The target is a DUF1566 domain-containing protein from Sulfurimonas.

Target sequence: MQKIFMLLFVLFSCTEAQEIVTDTEQKLQWLDTKDMQEFNGIWKLANSYCEALHVEQKDDWRLPTKKELQHLGESKKLKTKFRHLDTALYWSKDIDKSSDGFNAYTVYTGNGFVSSTDKCHTNKLVCVRKLQ

Starting minibinder: DEETQKLIRKLRKRVDDLVDQAAKKFDAKTLKEIAQKVHNVFEAVNAMKLSPDEKMVLKLKLFIEVLEEFLAQ

All structures and binding effects described here are computed predictions, not experimental measurements.

The variant with D20S and K32Y is predicted to bind the target far worse than the starting design. On binder helix 1, Ser20 keeps only a hydrogen bond where Asp20 forms a salt bridge to target Lys44. On helix 2, Tyr32 preserves the lysine's packing and backbone hydrogen bond but loses its salt bridges to target Asp35 and Glu38. Lost charge pairing is the likely cost, though either change could be responsible, and neither is kept.

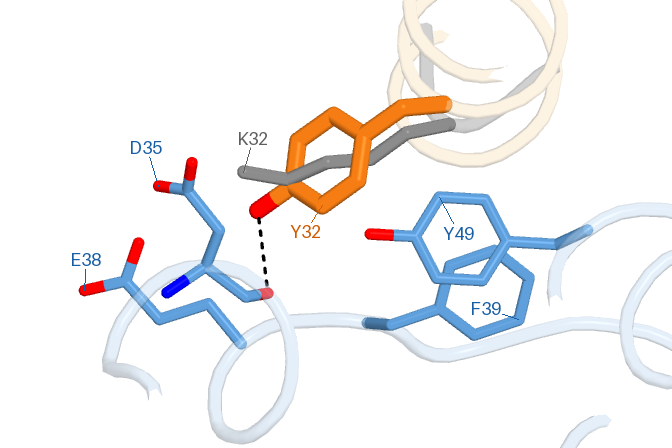
K32Y near target Asp35, Glu38, Phe39 and Tyr49, with the old side chain gray, the new one orange and target residues blue. Here and below, any dashes link polar atoms that lie close in one sampled model; the text counts only contacts that most of the models share.

Combining D1N and V19I yields a binder expected to grip the target more firmly than the starting design. Binder position 1, in a loop, makes no lasting contact either way. On helix 1, Val19 rests against target Lys44 and Leu45, and isoleucine, one carbon larger, also reaches Ile42. This added hydrophobic contact is the likelier explanation, although the pair does not isolate it. Both changes carry forward.

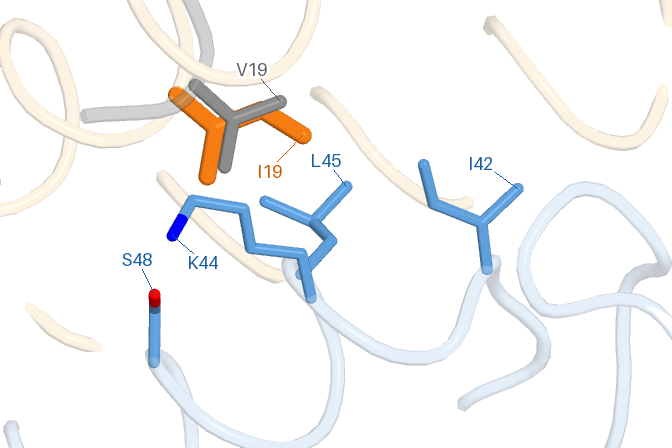
V19I beside target Ile42, Lys44, Leu45 and Ser48.

R12Y renders the modelled binder far less sticky toward the target than the best design so far. Arg12 on binder helix 1 forms a salt bridge with target Asp118 and touches Cys120. Tyrosine keeps both partners but offers Asp118 only a hydrogen bond. The positive charge seems to matter, and a new salt bridge from binder Asp16 to target Lys44 does not compensate. Arg12 stays.

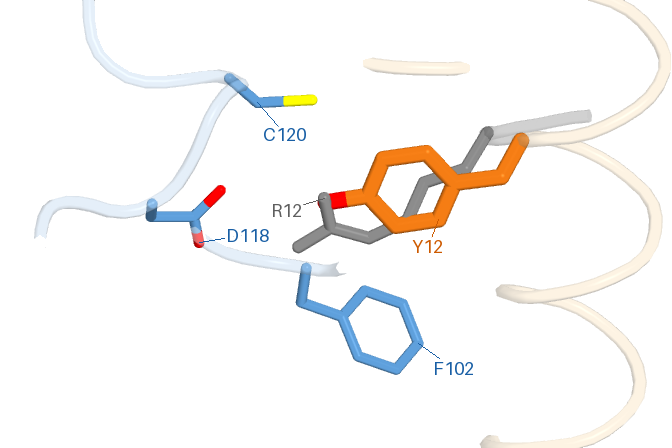
R12Y with target Phe102, Asp118 and Cys120.

Following A28Q, predicted affinity decreases sharply relative to the best design so far. Ala28 on binder helix 2 nestles against target Tyr49, Ala52 and Leu53. With glutamine, no reliable bound arrangement emerges, so its contacts are unknown. A long polar side chain plausibly fits poorly where a methyl group sits, and alanine is retained.

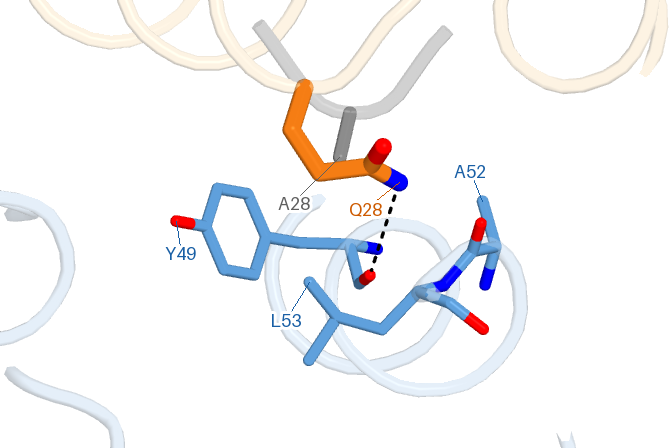
A28Q near target Tyr49, Ala52 and Leu53.

The L67M variant is predicted to bind the target better. Neither leucine nor methionine at this site on binder helix 3 has a steady target contact, but binder Leu60 now touches target Cys120. Flexible methionine may let the helices settle differently, though the contacts do not establish a cause. L67M joins the best design so far.

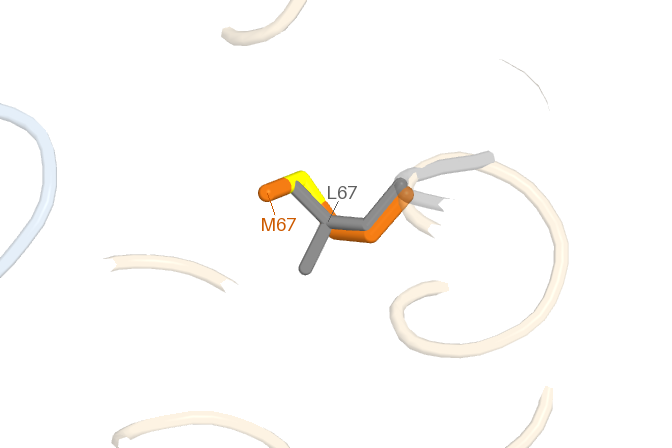
L67M, with no target residue close enough to draw.

Pairing I19V with A28L yields a binder with a far weaker computed grip than the best design so far. Binder Val19 gives up target Ile42, while Leu28 keeps alanine's partners. Nearby, binder Leu31 loses target Ser48, and binder Lys32 no longer lies against target Asp35 and Tyr49. This variant alone cannot divide the blame, and both changes are dropped.

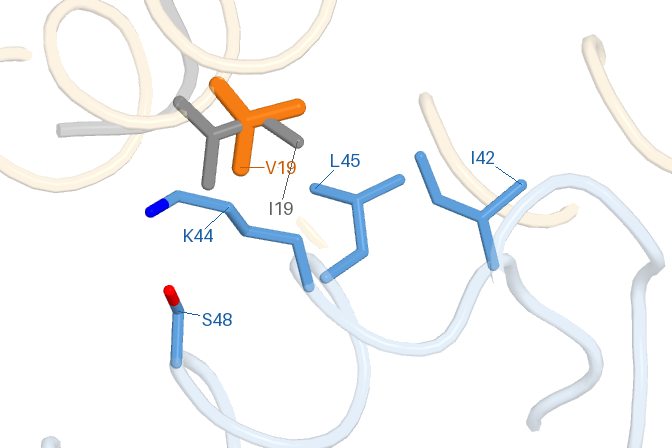
I19V beside target Ile42, Lys44, Leu45 and Ser48.

A28L alone renders the binder far less sticky in the prediction. Leucine still meets target Tyr49, Ala52 and Leu53, but binder Leu31, Lys32 and Ala35 lose their packing against target Ser48, Tyr49 and Leu45, respectively. The extra bulk probably props helix 2 away from the target. Since polar glutamine also fares badly, size looks like the constraint, and Ala28 remains.

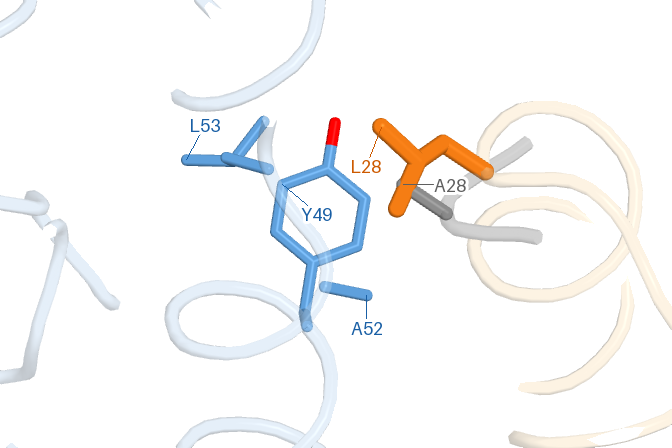
A28L with target Tyr49, Ala52 and Leu53.

With R12I and K32L together, computed affinity decreases. Binder Ile12 retains target Cys120 but loses Phe102 and the salt bridge to Asp118. Binder Leu32 still touches target Asp35 and Phe39 but loses Tyr49 and the salt bridges to Asp35 and Glu38. Hydrophobic side chains cannot pair with these acids, which likely explains their joint cost. Neither change is adopted.

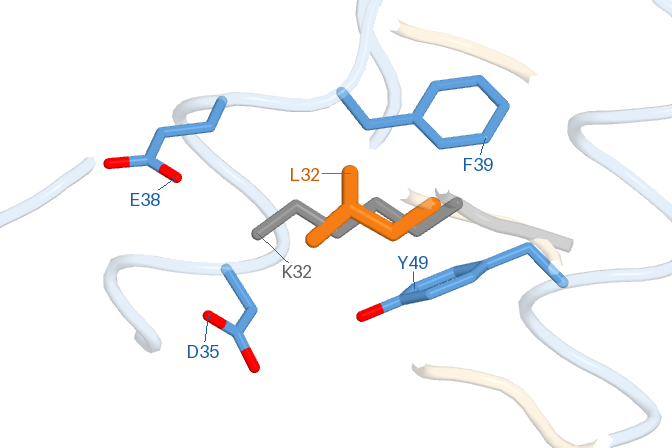
K32L near target Asp35, Glu38, Phe39 and Tyr49.

The D16E variant is expected to bind about as well as the best design so far. On binder helix 1, the longer glutamate keeps aspartate's contact with target Lys44 and adds a salt bridge to Lys119, while binder Arg12 slips off target Phe102. Gain and loss may cancel, or the new bridge may be worth little. Asp16 stays.

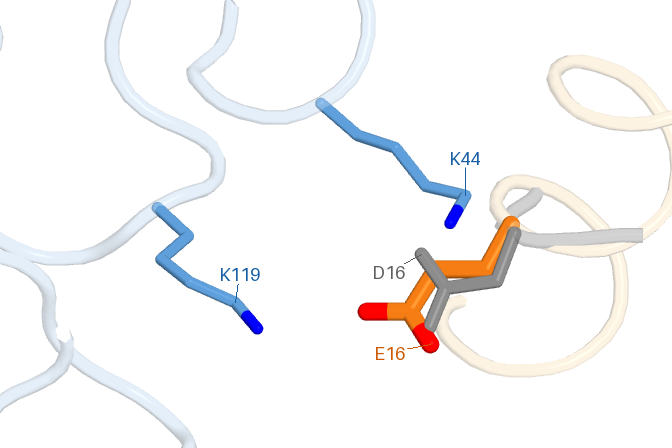
D16E with target Lys44 and Lys119.

F63A yields a binder predicted to grip the target more firmly. Phe63 on binder helix 3 leans on target Ile42, whereas alanine makes no steady contact. Elsewhere, binder Ile34 gains target Leu45, and binder Leu60 loses target Cys120. Removing the large ring may let helix 2 seat more comfortably, suggesting that a side chain can touch the target without helping overall. F63A is carried forward.

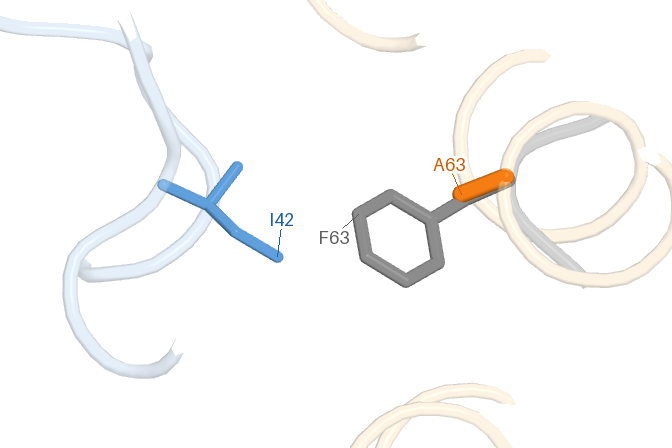
F63A beside target Ile42.

R9K with D20L leaves the modelled binder about as sticky as the best design so far. On binder helix 1, Lys9 loses arginine's contact with target Phe102, and Leu20 replaces the salt bridge to target Lys44 with simple packing. Neither original interaction appears essential, although the two changes could offset each other. Both are set aside.

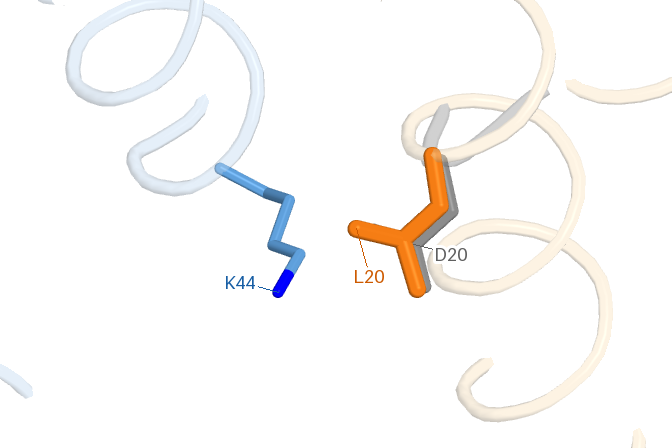
D20L next to target Lys44.

After A35P, predicted affinity falls steeply. Like alanine, proline on binder helix 2 touches target Phe39 and Leu45. However, binder Leu31 loses target Ser48, and binder Lys32 loses both target Phe39 and its hydrogen bond to the Asp35 backbone. Proline lacks the amide hydrogen a helix relies on, so it probably distorts this stretch. Ala35 is kept.

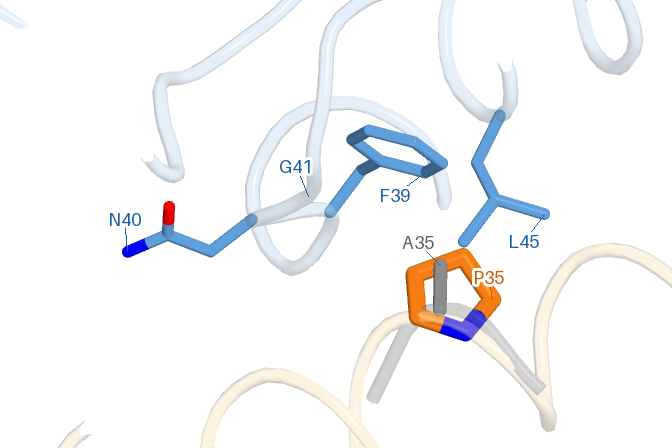
A35P with target Phe39, Asn40, Gly41 and Leu45.

The N46K variant is computed to bind about as well as the best design so far. Neither side chain at this site on binder helix 2 engages the target steadily, so the added charge presumably finds no partner there. Binder Leu60 regains target Cys120 without evident benefit, and the change is not retained.

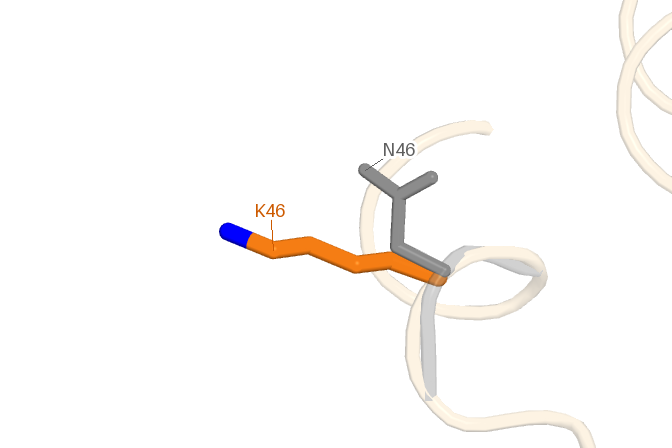
N46K, with no target residue near enough to show.

L31E yields a binder expected to hold the target less firmly. Leu31 on binder helix 2 lies against target Ser48, and glutamate keeps that contact while adding a hydrogen bond. The contacts alone do not explain the decline, but partly burying a charge may cost more than the bond repays. Leu31 stays.

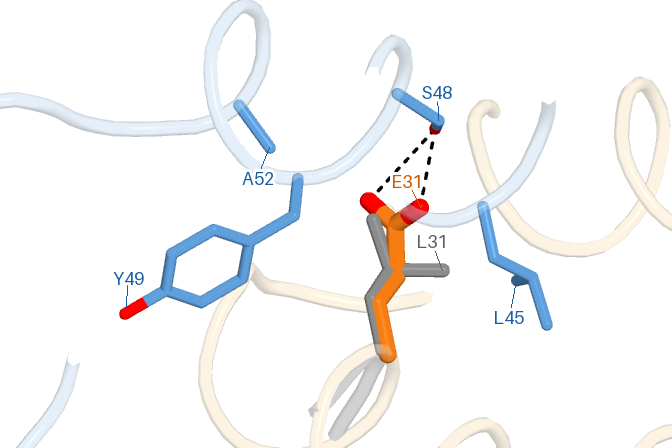
L31E among target Leu45, Ser48, Tyr49 and Ala52.

D16S makes the binder no more or less sticky in the prediction. Binder Ser16 hydrogen-bonds to target Lys44 in place of aspartate's packing, and binder Leu60 picks up target Cys120. A negative charge seems unnecessary at position 16, and the best design so far is unchanged.

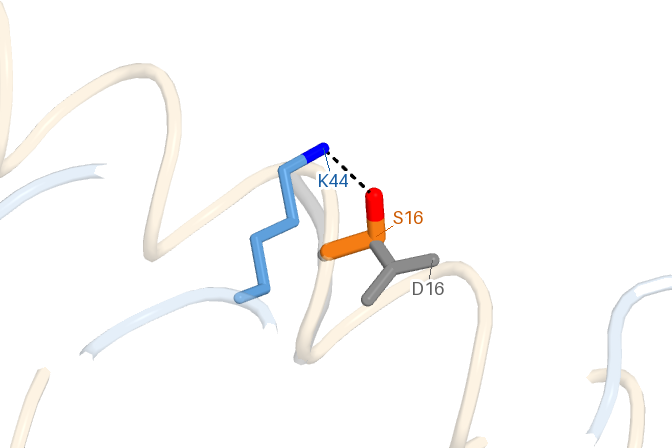
D16S next to target Lys44.

Following D16E, now in a design carrying F63A, predicted affinity is maintained. Binder Glu16 again keeps target Lys44 and adds a salt bridge to Lys119, while binder Leu60 gains target Cys120. The bridge may bring little because water competes for both charges. The change is not taken up.

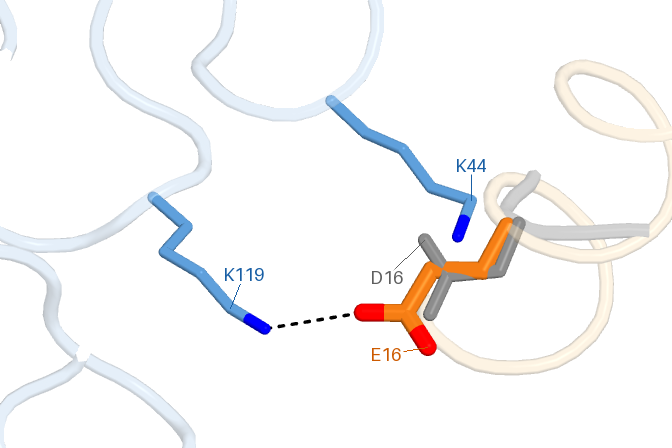
D16E near target Lys44 and Lys119.

The I34L variant is predicted to bind about as well as the best design so far. Both residues reach from binder helix 2 to target Leu45, and their matching size and hydrophobicity apparently make them interchangeable here. Ile34 remains.

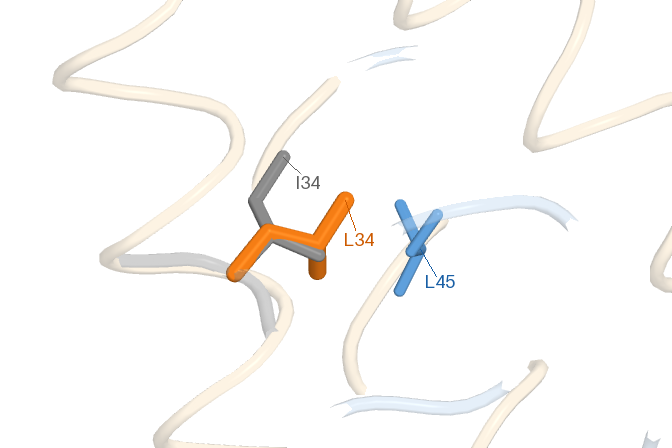
I34L beside target Leu45.

The best design overall carries D1N, V19I, F63A and L67M. It is predicted to bind far better than the start, with a confidently modelled interface.

Final sequence: NEETQKLIRKLRKRVDDLIDQAAKKFDAKTLKEIAQKVHNVFEAVNAMKLSPDEKMVLKLKLAIEVMEEFLAQ

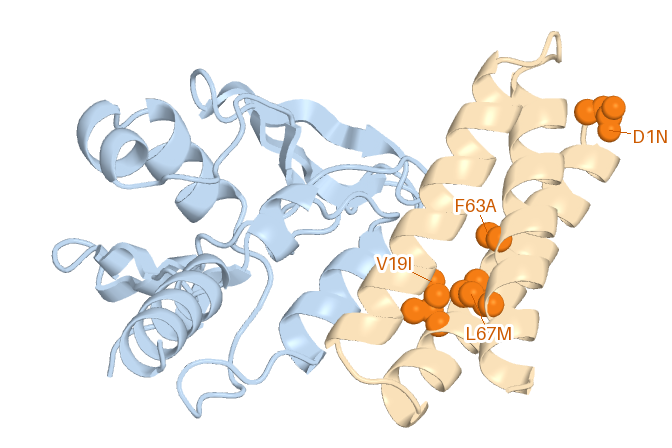
The final complex, with the target pale blue, the binder pale orange and side chains that differ from the start as orange spheres.

For this target, the predictions favor close hydrophobic packing flanked by positive charges. On binder helix 1, that means isoleucine at 19 against target Ile42, Lys44 and Leu45, and arginine at 12 paired with target Asp118. On helix 2, they favor a small alanine at 28 against target Tyr49, Ala52 and Leu53, nonpolar leucine at 31, isoleucine or leucine at 34, and helix-friendly alanine at 35. Binder Lys32 opposite target Asp35 and Glu38 also looks preferred, though it, like position 19, is never changed alone. Binder His39, Phe42 and Met56 complete the interface around target Asn40, Ile42, Cys120 and Thr122 but remain untested.

On binder helix 3, alanine at 63 and methionine at 67 are favored, apparently through indirect effects, while positions 9, 16, 20 and 46 show some tolerance. The predictions argue against bulk at 28, a negative charge at 31, proline at 35, and removing the positive charges that face the target's acids.